# Side-chain requirements of a minibinder against a Bacteroidota aspartyl protease

The site on this aspartyl protease from Bacteroidota mixes oily methionine, phenylalanine, proline and valine side chains with charged and amide groups. A binder has to cover the former while leaving the latter a partner or access to water. All structures and statements about binding here came from computation, not from experiment.

Target sequence: MGMIYAEIELKNYEDLMFVKRNMIGQEEVRQMRVNMLVDSGSYYLVINENIQAILQLPVLRKERFRLANDSAEEHAIVGPVQVKFGEKTASCDAILLPGDCEPLLGAIPMEALDVLIHPQRQELILNPELRKGRYI

Starting minibinder, 86 residues: DEELEELEEELFELGREFHRMVRRAIIENYRDEEFMELYFEVMREIYEAFRYSDEGDPEGLREAVRDLREAMKKLEEFLEERRRRQ

Backbone model:
């Protein structure tokens, strides 16, 4: 089995900004945990309409994507989305695909989170980092 | 400065009003280009107002709050008209 899934916490970034300004409470942040397919061969964060119904993200723009048969589809880019895995967070945009398509964690959000695929365990892990201490 | 504080209170109230206005509306309207244009006009004015508030610039903040009120009114009228047609 070569497919890797990870639980990713997704939050509406604008809600977080309003929390920062004390205009809404933390409980009002639109968010969910999603079991996402980890796919370093894909570029973007991908969400579906069920996720969008919860997060209610603004449409930032539309983009055209070429398919294997050389045709093109136009899809909304929504966001920003805060993504979180373990203690790591990042923000990124997402492609909104129709229906209940499988959500994907692509290379852009993986790099922003600084996460890796463990080659033997076949799971998403945080990048082991060595940090100097904060002494003195 | 009393004027800066009053404008910041007004900005705070407008931001809360905006959030309440759009929280129910965005899921139904995010595919509508006119809605999203009006939405981002409001958001742009909110971010400008945040900047002037952070800089402590009451003249800039006054102008941004005025523009924010105008943008919010356009969005509200759009949403009211849509409800009457449903």
């Amino acid at each position: 089995m070569g497919m890797i899934y990870a639980e990713i916490e997704l939050k509406n970034y604008e809600d977080l900004m309003f929390v920062k300004r004390n205009m809404i409470g933390q409980e009002e942040v639109r968010q969910m945990r999603v079991n996402m397919l980890v796919d370093s061969g894909s570029y973007y964060l991908v969400i579906n309409e069920n996720i969008q119904a919860i997060l209610q993200l603004p449409v930032l723009r539309k983009e055209r994507f070429r398919l294997a048969n050389d045709s093109a589809e136009e899809h909304a880019i929504v966001g920003p989305v805060q993504v979180k895995f373990g203690e790591k967070t990042a923000s990124c945009d997402a492609i909104l695909l129709p229906g209940d398509c499988e959500p994907l964690l692509g290379a852009i959000p993986m790099e922003a989170l600084d996460v890796l695929i463990h080659p033997q365990r076949q799971e998403l892990i945080l990048n082991p980092e060595l940090r100097k201490g904060r002494y003195i | 400065d009393e004027e800066l504080e009053e404008l910041e209170e007004e900005l705070f109230e407008l931001g809360r009003e905006f959030h309440r206005m759009v929280r129910r509306a965005i899921i139904e309207n995010y595919r509508d280009e006119e809605f999203m244009e009006l939405y981002f006009e409001v958001m742009r004015e909110i971010y400008e107002a945040f900047r002037y508030s952070d800089e402590g610039d009451p003249e800039g903040l006054r102008e941004a709050v005025r523009d924010l009120r105008e943008a919010m009114k356009k969005l509200e009228e759009f949403l009211e008209e849509r409800r009457r047609r449903q």

The binder met the site with two helices and their connecting loop. Each candidate was compared with its parent, the best design at that point.

## The surface around target Phe18 and Met23

M43R made predicted affinity fall sharply. Binder Met43, in helix 2, had rested against target Phe18, and the mutant could not be placed reliably. A charge was probably hard to accommodate beside that ring.

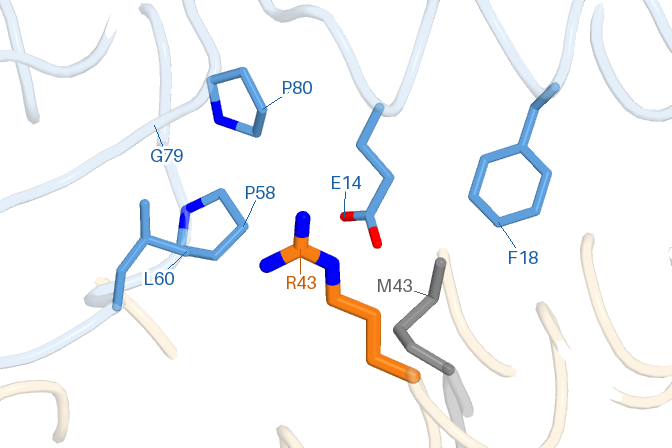
M43R near target Glu14, Phe18 and Pro58, with the old side chain gray, the new one orange and target residues blue. Only one of the repeated predictions is pictured each time, with dashes for its possible hydrogen bonds; some don't hold up in repeat predictions, and the text doesn't count them.

With F50S, predicted affinity also fell steeply. Binder Phe50, further along helix 2, had covered target Arg21 and Met23. No dependable pose remained, suggesting that serine was too small or polar to replace it.

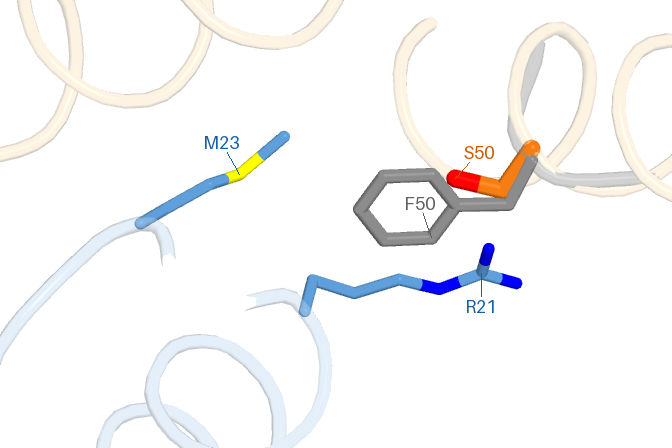
F50S overlaid on the parent's pose, beside target Arg21 and Met23.

R16W caused a large fall in predicted affinity. Binder Arg16, in helix 1, had lain against target Met23. The mutant's placement was uncertain, perhaps because a rigid indole could not follow the path of a flexible arginine.

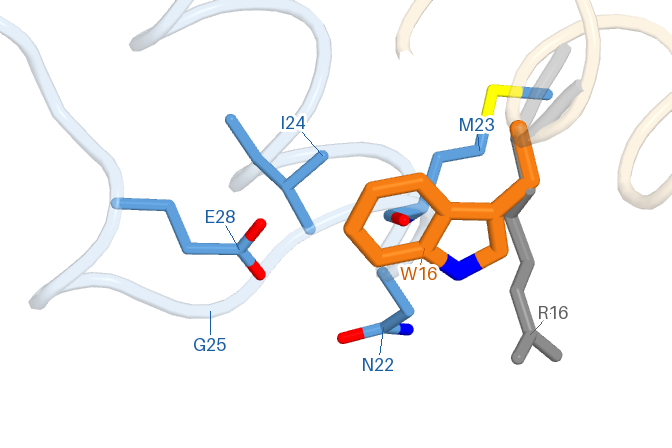
R16W overlaid on the parent's pose, near target Asn22, Met23 and Ile24.

Predicted affinity fell far for F40L/F50M. In helix 2, binder Phe40 had covered target Pro58, Val59 and Leu60, while Phe50 met target Arg21 and Met23. Although both replacements were hydrophobic, no convincing complex emerged, and their effects could not be separated.

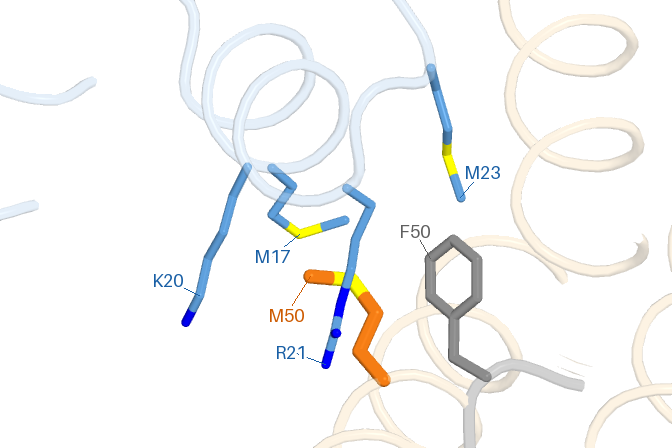
F50M with target Met17, Arg21 and Met23.

L11Q sent predicted affinity sharply down. Binder Leu11, in helix 1, had touched target Met23, and the mutant had no trustworthy pose. An amide was presumably a poor partner for the nonpolar methionine.

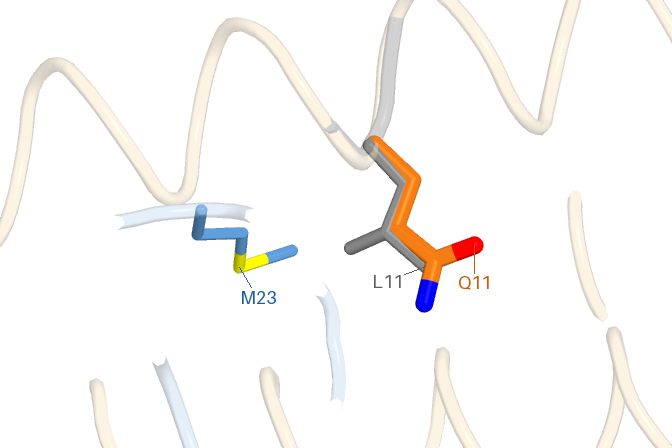
L11Q overlaid on the parent's pose, beside target Met23.

For G15F/R16F, predicted affinity fell heavily. Binder Gly15, in helix 1, had only grazed target Phe18 and Met23. The binder now lay elsewhere, with Phe15 on target Leu116 and Pro119, and Phe16 on target Leu116, Pro128 and Tyr135. The original site may have lacked room for the rings.

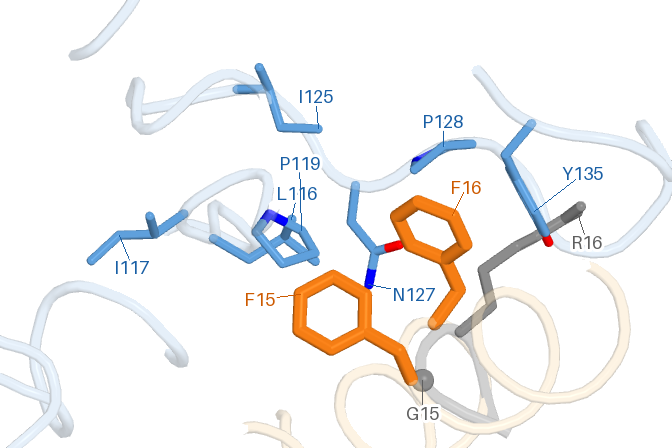
G15F/R16F with the parent overlaid on the new pose, near target Leu116, Pro119, Pro128 and Tyr135.

With F12I, predicted affinity rose, and this candidate became the parent. Binder Phe12, in helix 1, had pressed on target Asn22 and Met23, whereas isoleucine only brushed these and Arg21. Binder Tyr47 gained a contact with target Met17. The smaller side chain may have let the neighbouring surfaces settle together.

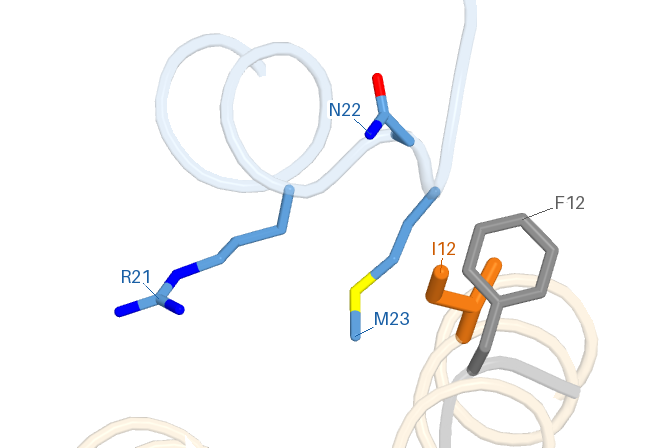
F12I with target Arg21, Asn22 and Met23.

## The binder loop and the flank at target Arg21

Y30W left predicted affinity about level and was not kept. In the binder's loop, Tyr30 had contacted target Gln52, Val59 and Leu96; tryptophan retained the last two and reached Ala76. Elsewhere, binder Ile27 gained packing on target Gln56, while binder Tyr39 lost packing on target Glu14. Either aromatic ring seemed able to cover this patch.

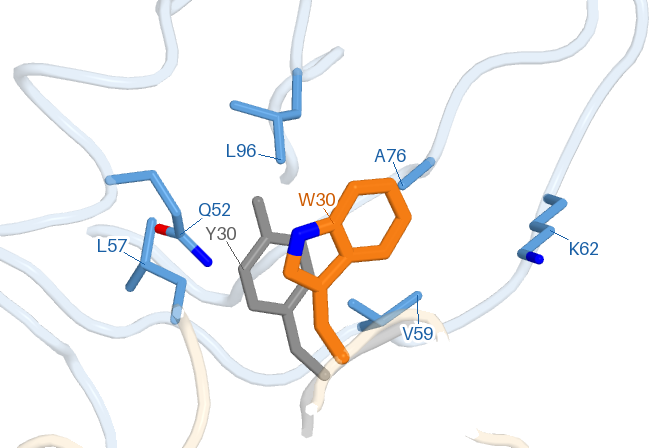
Y30W with target Gln52, Val59, Ala76 and Leu96.

Predicted affinity fell with Y30L/F50Y. Binder Leu30 reached only target Leu96, and Tyr50 kept target Arg21 and Met23 but lost the Met17 contact that Phe50 made in this parent. Binder Met36 also left target Pro58. New backbone hydrogen bonds from binder Ile26 and Ile27 to target Gln56 apparently did not offset the lost packing.

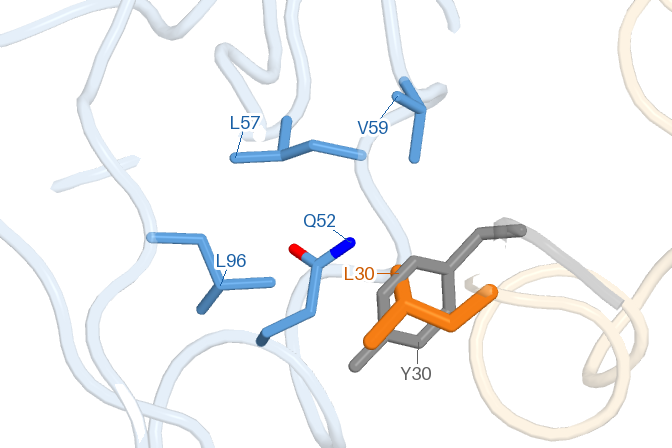
Y30L with target Gln52, Val59 and Leu96.

D54M brought a steep fall in predicted affinity. Binder Asp54, in helix 2, had formed a salt bridge with target Arg21. Neutral methionine could not supply that pairing, which may explain why no reliable pose was found.

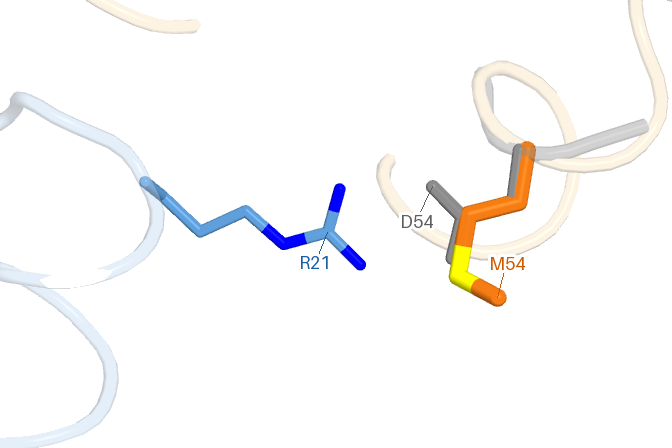
D54M overlaid on the parent's pose, beside target Arg21.

After Y30V, predicted affinity fell far below the parent's. Valine made no stable target contact. The binder also lost its His19 hydrogen bond to target Asp15, its Ile27 contact with target Gln52 and its Arg31 salt bridge to target Glu49. A large side chain in the loop thus appeared to steady other parts of the interface.

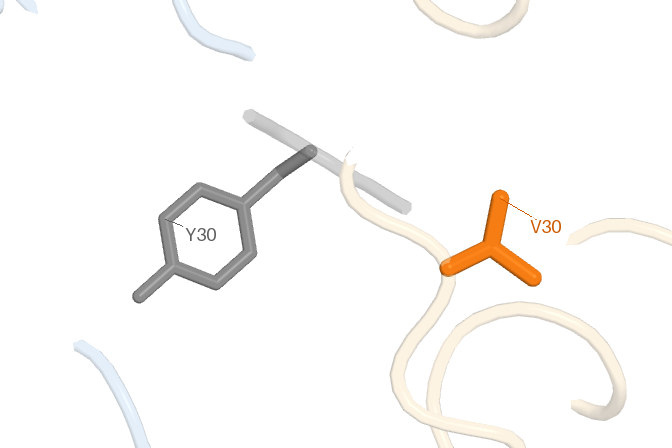
Y30V with the parent overlaid on the new pose and no target residue near enough to draw.

## The helix faces along target Glu14, Met23 and Gln56

I12M/F18Y produced no clear change in predicted affinity, so the parent was retained. Binder Met12 lay against target Asn22 and Met23. Binder Tyr18, in helix 1, preserved the contact with target Phe18 and added packing and a hydrogen bond to target Glu14. Binder Arg23 bonded to the backbone of target Glu28 but also met the like charge of target Arg30. The gains may have been cancelled as binder Leu11, Tyr39 and Phe40 lost packing on target Met23, Glu14 and Pro58, respectively.

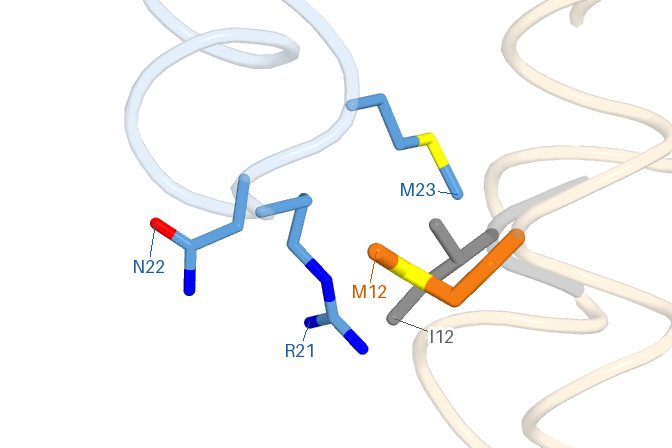
I12M with target Arg21, Asn22 and Met23.

R16V made predicted affinity fall greatly. Valine still touched target Met23 but lacked the hydrogen bond that binder Arg16 made to the backbone of target Asn22 in this parent. Among other shifts, binder His19 lost its bond to target Asp15. Together with R16W, this suggested that hydrophobic contact alone could not replace arginine's reach and polar tip.

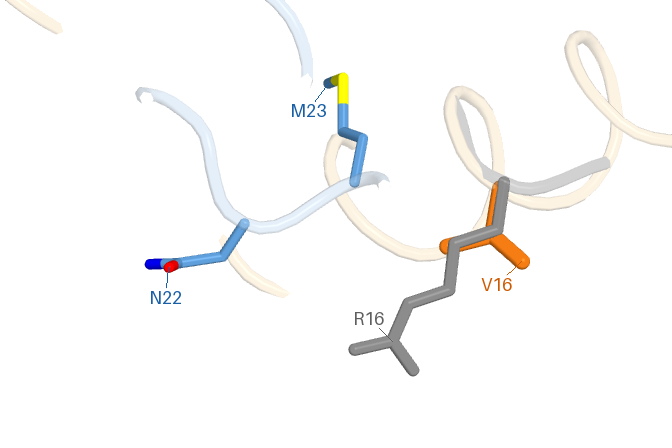
R16V with target Asn22 and Met23.

A large fall in predicted affinity followed G15F/Y39W. Binder Tyr39, in helix 2, had hydrogen-bonded to target Glu14 and leaned on it and Pro58, while binder Gly15 skimmed target Phe18 and Met23. The mutant had no credible pose; crowding at either position or loss of the hydroxyl could have been responsible.

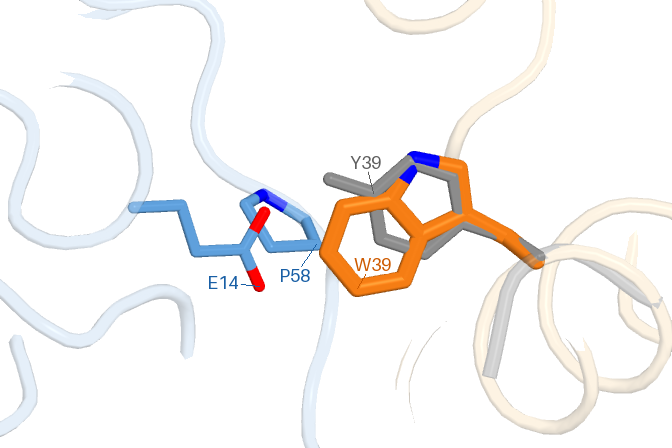
Y39W overlaid on the parent's pose, beside target Glu14 and Pro58.

For R16F/Y39F, predicted affinity again fell sharply. The mutations removed the groups that had bonded to target Asn22 and Glu14, and placement became uncertain. Since other replacements of binder Arg16 had been damaging alone, the value of the Tyr39 hydroxyl remained unresolved.

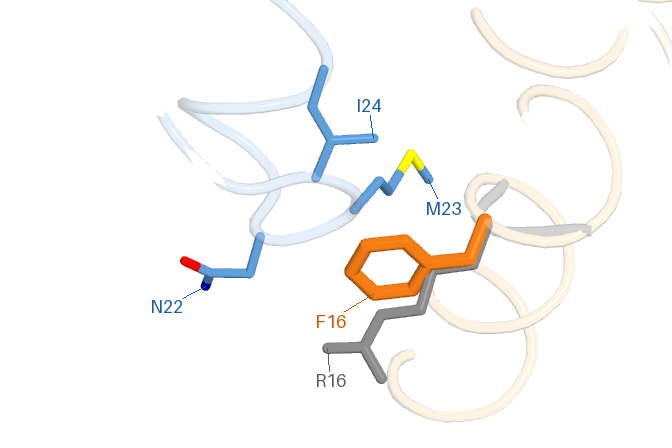
R16F overlaid on the parent's pose, near target Asn22, Met23 and Ile24.

Predicted affinity rose with I26M/F50L, and both mutations were carried forward. In helix 1, binder Met26 reached target Pro58 as well as Gln56, the parent isoleucine's only partner. Binder Leu50 held target Met17 and Arg21 but released Met23. Binder Arg16 gained a hydrogen bond to the target Met23 backbone and binder Ile46 met target Phe18, although contacts from binder Ile27 to target Gln52 and binder Met36 to target Val59 lapsed. The helices may have seated better, but neither mutation could be credited alone.

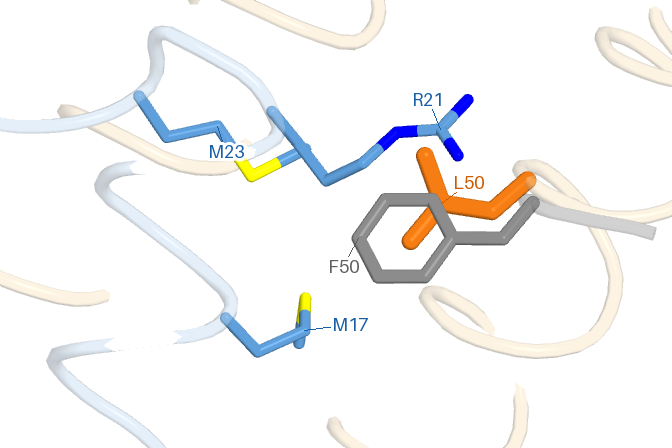
F50L with target Met17, Arg21 and Met23.

With I27M/I46L, predicted affinity held roughly steady, and the pair was not adopted. Binder Met27, in helix 1, added target Gln52 to its contacts with Ala53 and Gln56. Binder Leu46, in helix 2, touched target Met23 as well as Phe18. Loss of the bond from binder Arg16 to the target Met23 backbone may have balanced the extra packing.

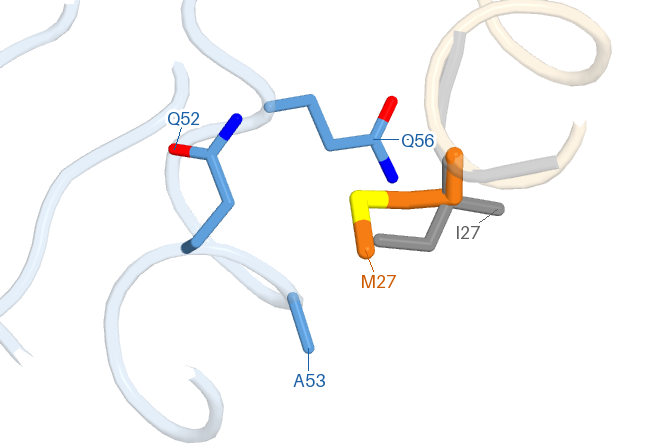
I27M with target Gln52, Ala53 and Gln56.

I12W/F18R drove predicted affinity far down. Binder Ile12 had brushed target Arg21, Asn22 and Met23, and binder Phe18 had rested on target Phe18. In a different pose, Trp12 met target Arg134, while Arg18 paired with target Glu111 and bonded to the backbone of target Ile136. Added bulk, added charge or both probably disfavored the original site.

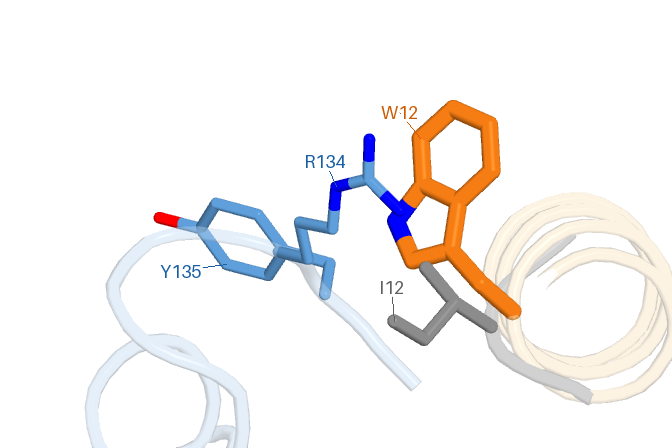
I12W with the parent overlaid on the new pose, near target Arg134 and Tyr135.

## The whole interface

The best design carried F12I/I26M/F50L. Its interface was modelled with confidence, and its predicted affinity stood far above that of the starting design.

Final sequence: DEELEELEEELIELGREFHRMVRRAMIENYRDEEFMELYFEVMREIYEALRYSDEGDPEGLREAVRDLREAMKKLEEFLEERRRRQ

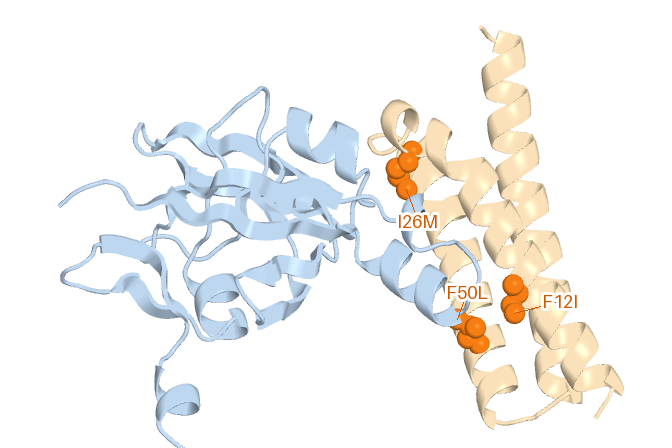
The final complex, with the target pale blue, the binder pale orange and side chains that differ from the start as orange spheres.

The predictions favored nonpolar cover for target Met17, Phe18 and Met23, supplied by binder Leu11, Phe18, Met43, Ile46, Tyr47 and Leu50. Around target Pro58, Val59 and Leu96, they favored a large aromatic at binder position 30, alongside hydrophobic Met26, Met36 and Phe40. Among the binder's polar residues, Arg16, bonding to the target backbone, and Asp54, opposite target Arg21, had the clearest support. Binder His19, Arg31 and Tyr39 partnered target carboxylates but were never mutated alone.

Isoleucine was preferred to phenylalanine at binder position 12, and leucine served at 50 in combination with Met26. The predictions argued against glutamine at binder position 11, arginine at 43, serine at 50, a short side chain at 30, and hydrophobic replacement of Arg16 or Asp54. Phenylalanine at 15 and arginine at 18 were also disfavored, though only in double mutants.